# Designing a minibinder for a PqqD family protein from Halomonas

Target sequence: MMINSGSIVRRNPVIIAAGVDEEIVMMSSDCGQYFGLSSVAAHIWRLMEEPVRIDTLVELLCEHYDIDPASCEADTLDFAKKMLDAGLFEEINY

Starting binder: QEESEEERLRREREELFLKLFLILIRKLAREANSKGRKRRESRVQRLESIEEAAQENGIPFEIIDFQ

Predicted complex (target, then binder):
């Protein structure tokens, strides 16, 4: 899956999620696969009540977590790819 | 406006799935606490303990981290 900083992603609506402390545990209602999101990943999930462009997400994370900008973009793209591969995110093509 | 029978059944099925999901998570967390009582550790270790309990019960569970 190839995405870039202009890509728009959203939570996959078939995912059922519940908070456990600062983390999130999730299930796909379609396939019964379970996932856990650690603290930063869980924070990103909570930010995505609406679809978000990757570059917007990068901007928010760099400011909130004081991450080196080059690392932040790379880490955000890698995270989004993992979430897309797992079926937890969907890419929106307008 | 009118909800079809198919839409109502879908909603009822989703509610059941949510209840079952929460029951399963509580069960896994209880098993993790039983095995990890000696740890009494960070939230990261709690999620890893849930993963171990899931694996022991044949439940596919994957942790996804942001770097």
């Amino acid at each position: 899956m190839m995405i870039n900083s202009g890509s728009i992603v959203r939570r996959n609506p078939v995912i059922i999620a519940a908070g456990v402390d600062e983390e999130i545990v999730m299930m796909s209602s379609d396939c019964g696969q379970y996932f856990g999101l650690s603290s930063v990943a869980a924070h990103i999930w909570r930010l995505m009540e609406e679809p978000v462009r990757i570059d917007t997400l990068v901007e928010l994370l760099c400011e909130h977590y004081d991450i080196d900008p080059a690392s932040c973009e790379a880490d955000t793209l890698d995270f989004a790819k993992k979430m897309l591969d797992a079926g937890l995110f969907e890419e929106i093509n307008y | 406006q009118e909800e079809s029978e198919e839409e109502r059944l879908r909603r009822e099925r989703e509610e059941l799935f949510l209840k079952l999901f929460l029951i399963l998570i509580r069960k896994l967390a209880r098993e993790a606490n039983s095995k990890g009582r000696k740890r009494r550790e960070s939230r990261v270790q709690r999620l890893e303990s849930i993963e171990e309990a899931a694996q022991e019960n044949g439940i596919p569970f994957e942790i996804i981290d942001f770097q």

Every structure and binding effect described here is a computational prediction, not a measurement.

## The binder's strand and its surroundings

Trial 1. With the starting binder as the baseline, what does L24F+R46E+F61L+I64M do?

Prediction: The complex is destabilized, and the baseline stays. Originally, binder Leu24 and Phe61 rest against target Tyr34, binder Ile64 meets target Phe35, Phe79 and Met83, and binder Arg46 forms a salt bridge with target Asp21. The variant cannot be placed reliably. Glutamate may repel that aspartate, but the reshaped hydrophobic side chains could also be responsible.

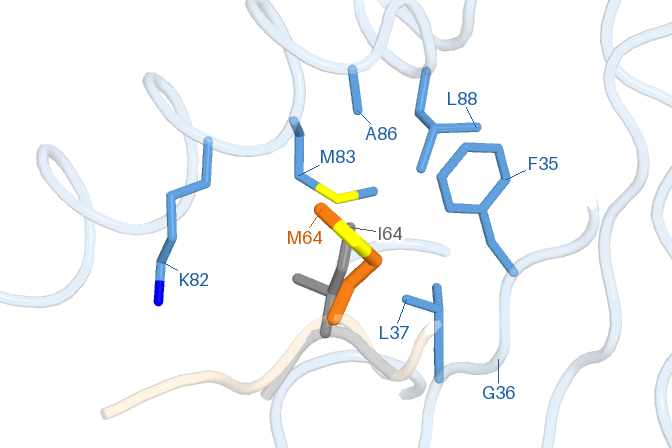
I64M near target Phe35, Leu37 and Met83, with the old side chain gray, the new one orange and target residues blue. Each close-up shows one of several predicted models, with close polar atoms joined by dashes; the text follows the consensus of the predictions, so the two can differ.

Trial 2. What happens with F61M alone?

Prediction: This change destabilizes the complex and is dropped. Phe61, on the binder's strand, lies against target Val25, Tyr34, Phe35 and Gly36. With methionine the binding arrangement becomes uncertain, suggesting that the rigid ring helps seat this version of the binder.

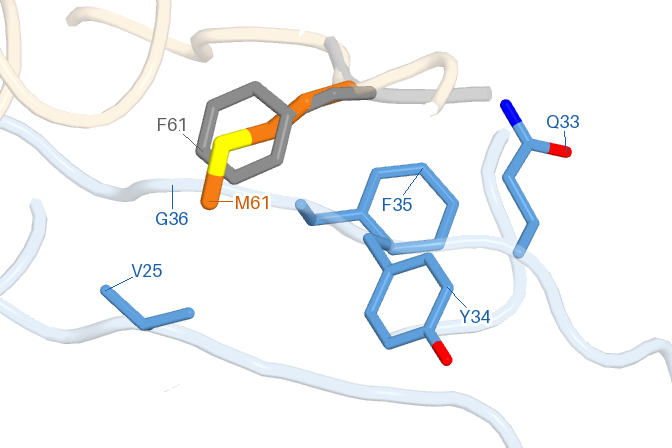
F61M beside target Val25, Tyr34 and Phe35.

Trial 3. How does F61M+E62V+F66Y fare?

Prediction: The complex is less stable, so the baseline stands. Binder Met61 keeps target Tyr34 and Phe35 but loses Val25 and Gly36, while binder Pro60 loses its backbone hydrogen bond with target Tyr34. Binder Val62 preserves the strand's backbone pairing, and binder Tyr66 adds hydrogen bonds to target Cys72 and Thr76. Looser contact around the strand may outweigh those additions.

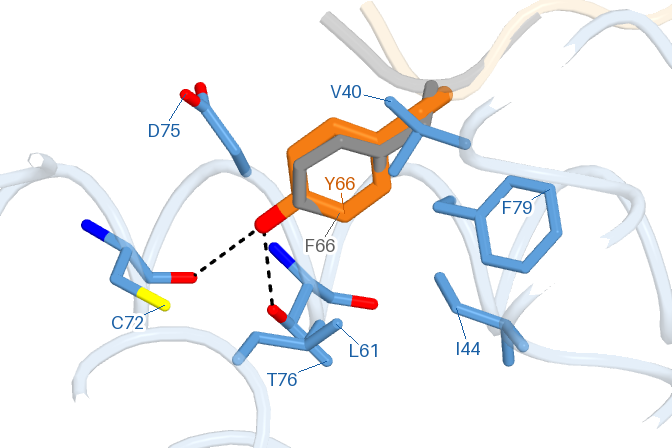
F66Y among target Val40, Ile44, Cys72, Thr76 and Phe79.

Trial 4. What about A29R+V44N+F61M?

Prediction: This combination stabilizes the complex and becomes the baseline. In the binder's first helix, Arg29 hydrogen bonds to the backbone of target Gly19, where alanine had no lasting contact. Binder loop position 44 has no steady partner before or after, and binder Met61 again covers less than phenylalanine did. Elsewhere, binder Phe17 gains target Ser28, Gly32 and Gln33. Since F61M alone is unfavorable, the benefit probably depends on its companions, perhaps the arginine's long reach.

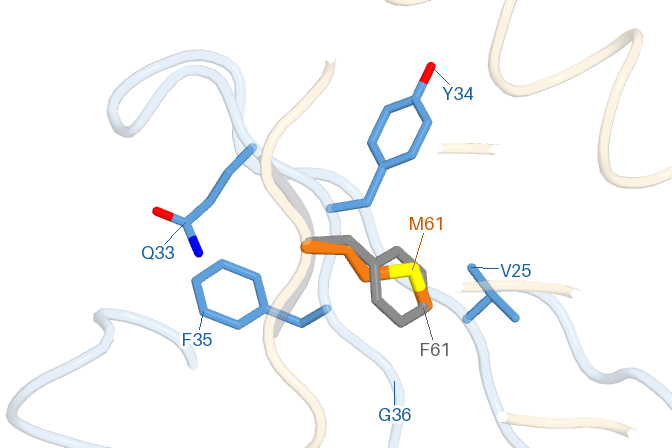
F61M with target Val25 and Gln33 through Gly36.

## The helices and the tail

Trial 5. How does the complex respond to I50M+I64T+F66V?

Prediction: It is strongly destabilized, and the changes are discarded. In the baseline, Ile50 of the binder's second helix touches target Val25, and binder Ile64 covers target Phe35, Phe79 and Met83. Phe66, in the binder's tail, fills a pocket lined by target Val40, Ile44, Leu61, Asp75, Thr76 and Phe79. No dependable placement emerges for the variant, but polar threonine and small valine plausibly leave these largely hydrophobic surfaces poorly covered.

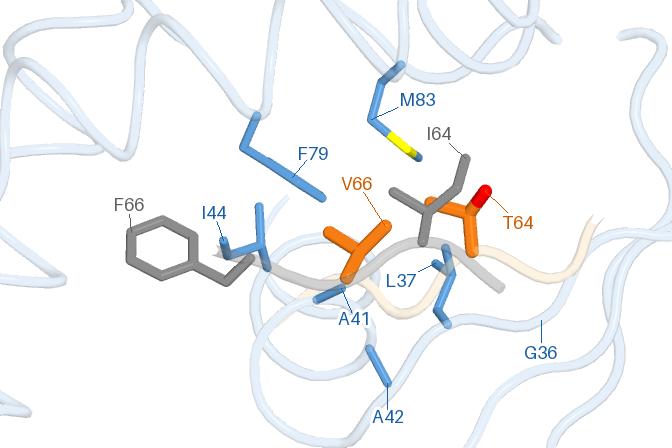
F66V+I64T, overlaid on the earlier design's pose, near target Ile44, Phe79 and Met83.

Trial 6. What follows from F17Q+F21V+I63N+D65L?

Prediction: Stability falls sharply, and the baseline is retained. Phe17 and Phe21, in the binder's first helix, cover the target's strands around Met27 and Tyr34. Binder Ile63 only grazes target Gly36, while binder Asp65 hydrogen bonds to target Ser38. The new contacts are uncertain. Removing both rings is a likely cost, and leucine's side chain cannot replace the hydrogen bond.

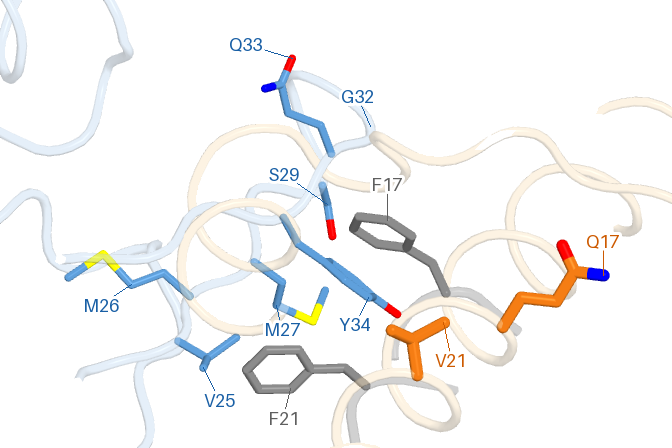
F17Q+F21V, overlaid on the earlier design's pose, near target Val25, Met27 and Tyr34.

Trial 7. What does I25F do on its own?

Prediction: It greatly destabilizes the complex and is not kept. Binder Ile25, in the first helix, fits against target Ala18 and Val25. The variant has no convincing fit, so crowding by the larger ring is an inference, but hydrophobicity alone seems insufficient here.

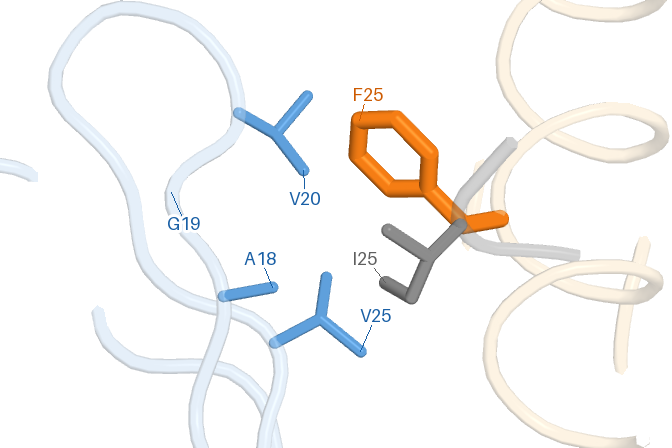
I25F beside target Ala18, Gly19, Val20 and Val25.

Trial 8. Where does F21R+R29Q+R43I+F66Y lead?

Prediction: The complex is much less stable, leaving the baseline in place. Binder Phe21 normally nestles among target Ile16, Ala18, Val25, Met26, Met27 and Tyr34, an oily setting likely to disfavor charged arginine. The changes also replace binder Arg29, which bonds to target Gly19, binder Arg43, which pairs with target Glu22, and the binder's pocket-filling Phe66. The variant's position is unresolved, and these effects cannot be separated.

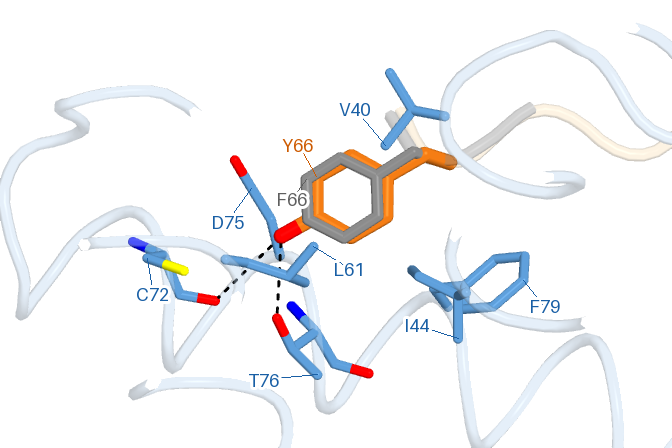
F66Y surrounded by target Val40, Leu61, Thr76 and Phe79.

Trial 9. What is the effect of L18P+I25Q+R29A?

Prediction: A large destabilization results, and none of these changes is carried forward. Along the first helix, binder Leu18 meets target Met27, binder Ile25 meets target Ala18 and Val25, and binder Arg29 reaches target Gly19. Without a trustworthy model of the variant, the explanations are tentative: proline can disrupt a helix, glutamine brings polarity to a hydrophobic contact, and alanine lacks arginine's hydrogen-bonding side chain.

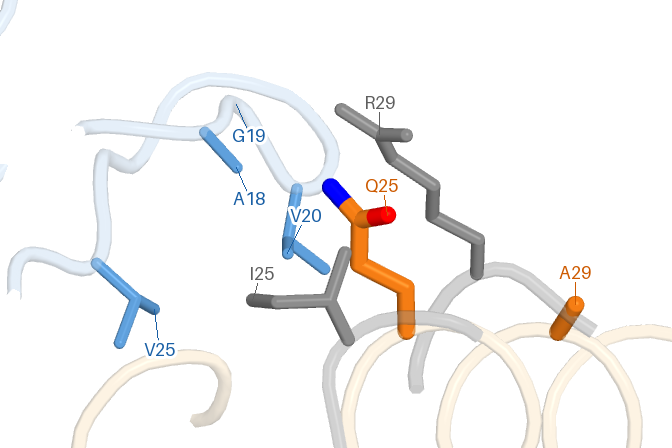
I25Q+R29A, overlaid on the earlier design's pose, near target Ala18, Gly19 and Val25.

Trial 10. How does F21W+E62I+D65A+F66W compare with the baseline?

Prediction: It destabilizes the complex and is set aside. Binder Trp21 adds target Ala17, binder Ile62 adds target Gln33, and binder Trp66 reaches target Ile67 and Cys72 while hydrogen bonding to Thr76. However, binder Ala65 gives up the hydrogen bond to target Ser38, and losses elsewhere include the salt bridge from binder Arg43 to target Glu22. The larger rings may touch more surface without fitting it better.

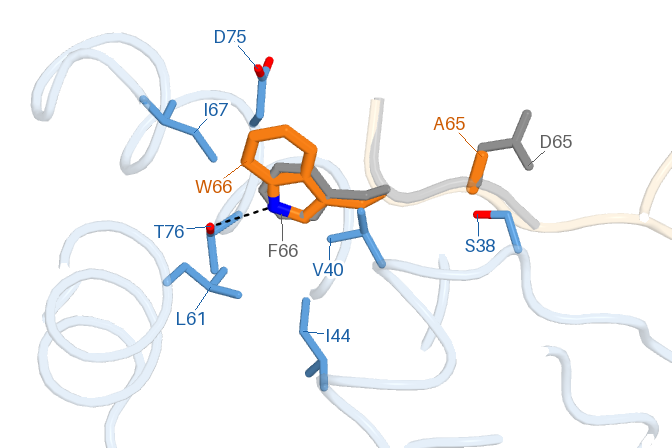
F66W+D65A near target Ser38, Val40, Ile67 and Thr76.

## Around the rim of the interface

Trial 11. What happens with F17M?

Prediction: The complex is strongly stabilized, and this design becomes the baseline. Binder Met17 keeps target Met27, Gly32, Gln33 and Tyr34, including a backbone hydrogen bond to that tyrosine, but releases Ser28 and Ser29. Binder Arg13 gains a hydrogen bond to the backbone of target Gly32, while binder Leu24 and Arg43 lose target Tyr34 and Glu22, respectively. Flexible methionine may follow this surface better than a rigid ring while remaining hydrophobic.

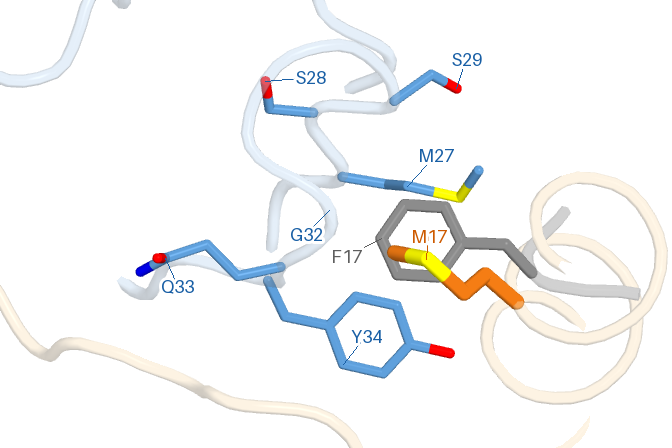
F17M beside target Met27, Gly32, Gln33 and Tyr34.

Trial 12. How does D65S affect the complex?

Prediction: It is destabilizing, so aspartate stays. In the binder's tail, Ser65 retains the backbone hydrogen bond to target Lys82 but loses the bond to target Ser38. Binder Arg46 also stops packing against target Asp21. Serine may be too short to do the aspartate's job, consistent with alanine losing the same bond earlier.

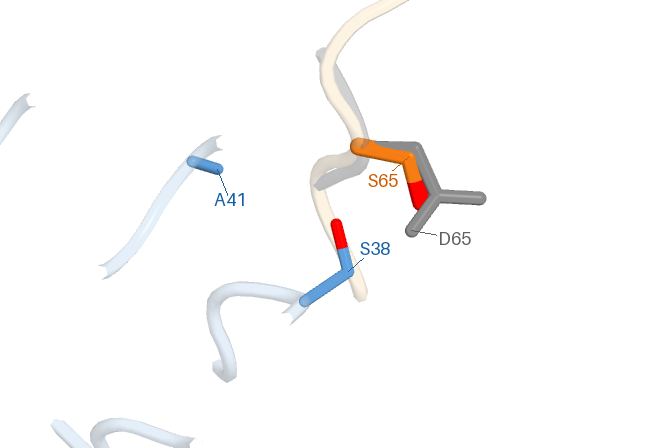
D65S next to target Ser38 and Ala41.

Trial 13. What does A32L do?

Prediction: Stability is essentially unchanged, and the baseline keeps alanine. Ala32, in the binder's first helix, just brushes target Asp21, whereas leucine leans on target Val20 and Asp21. Extra contact at this partly charged edge apparently adds little.

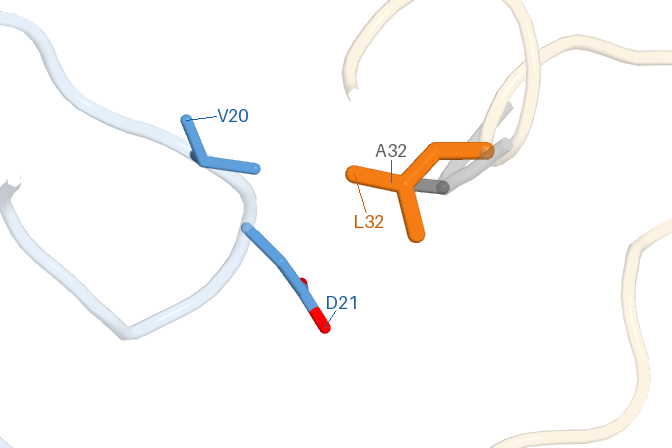
A32L next to target Val20 and Asp21.

Trial 14. What comes of R13Q+L28A+Q45A+E62V?

Prediction: Together they stabilize the complex, and all enter the baseline. Binder Gln13 loses arginine's contacts with target Gly32, binder Ala28 still touches target Val20, and binder position 45 remains without a steady partner. Binder Val62 keeps the backbone bonds to target Tyr34 and Gly36 and the contact with Phe35, while binder Arg46 shifts its packing from target Asp21 to Val20. These contacts do not explain the gain. Valine's preference for strands and alanine's for helices might contribute.

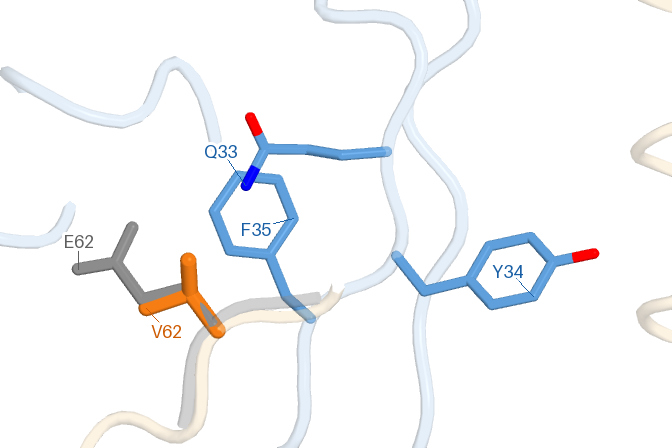
E62V alongside target Gln33, Tyr34 and Phe35.

## The binder's loops

Trial 15. What does F66Y do by itself?

Prediction: The complex is about as stable as before, and phenylalanine is retained. Binder Tyr66 occupies the same pocket, adding hydrogen bonds to target Thr76 and the backbone of target Cys72, and binder Leu47 gains target Leu37. The new bonds may only repay the cost of taking a hydroxyl out of water.

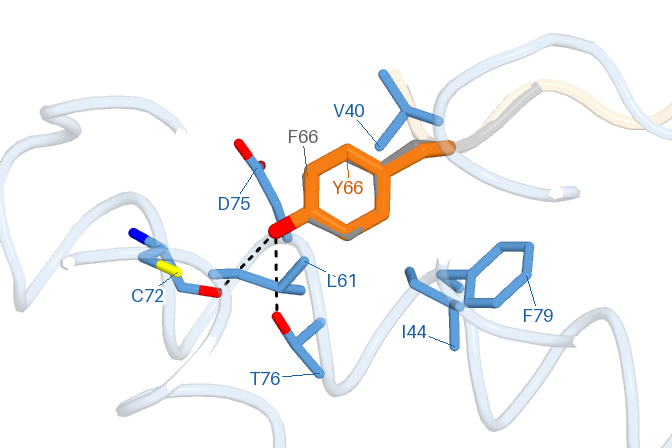
F66Y with target Ile44, Cys72, Thr76 and Phe79.

Trial 16. How does G36R fare?

Prediction: It markedly destabilizes the complex and is rejected. Neither glycine nor arginine at binder position 36 holds a steady contact with the target, so the contacts offer no explanation. The loop may need a backbone shape that glycine adopts more easily.

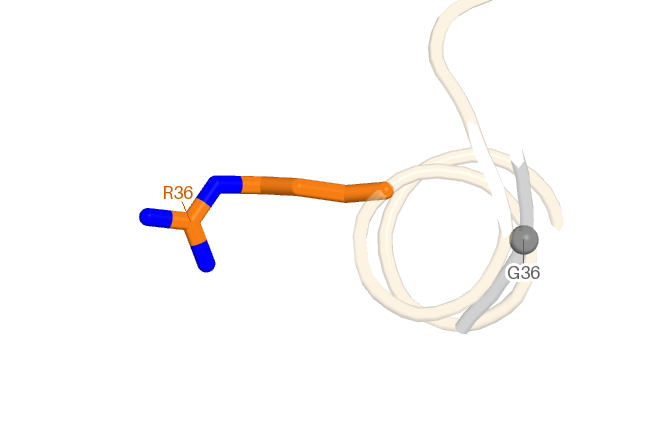
G36R, with the old binder overlaid on the new pose and no target residue near enough to draw.

## The whole interface

The best design comes from trial 14 and carries R13Q+F17M+L28A+A29R+V44N+Q45A+F61M+E62V. Its complex is predicted to be far more stable than the starting one.

Final binder: QEESEEERLRREQEELMLKLFLILIRKARREANSKGRKRRESRNARLESIEEAAQENGIPMVIIDFQ

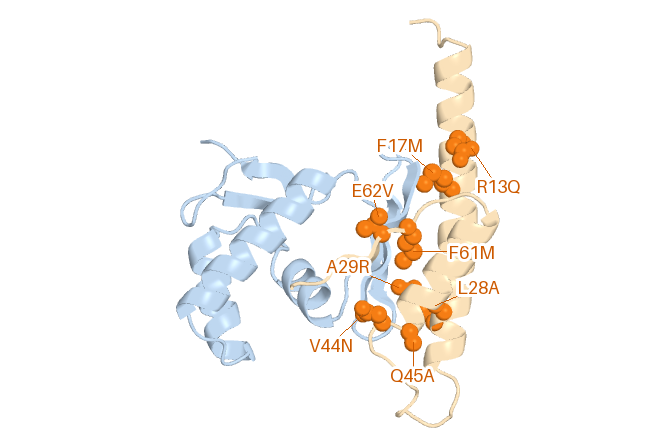
The final complex, with the target pale blue, the binder pale orange and side chains that differ from the start as orange spheres.

The predictions favor a hydrophobic helix face across target Ala18, Val25, Met27 and Tyr34. On the binder, that means flexible methionine at 17, phenylalanine at 21 and isoleucine at 25, with Arg29 reaching the target's backbone. Of these, only positions 17 and 25 are tested alone.

They also favor backbone pairing from binder Pro60, Val62 and Ile64 to target Tyr34, Gly36 and Ser38, with hydrophobic side chains at binder positions 61 and 64. In the binder's tail, aspartate at 65 reaches target Ser38, and phenylalanine or tyrosine at 66 fills the pocket between the target's helices.

In the binder, the predictions argue against a bulky ring at 25, shortening Asp65, putting arginine in place of Gly36, or making F61M alone. Combined changes suggest, less firmly, avoiding charge at 21, proline in the first helix and small side chains at 66.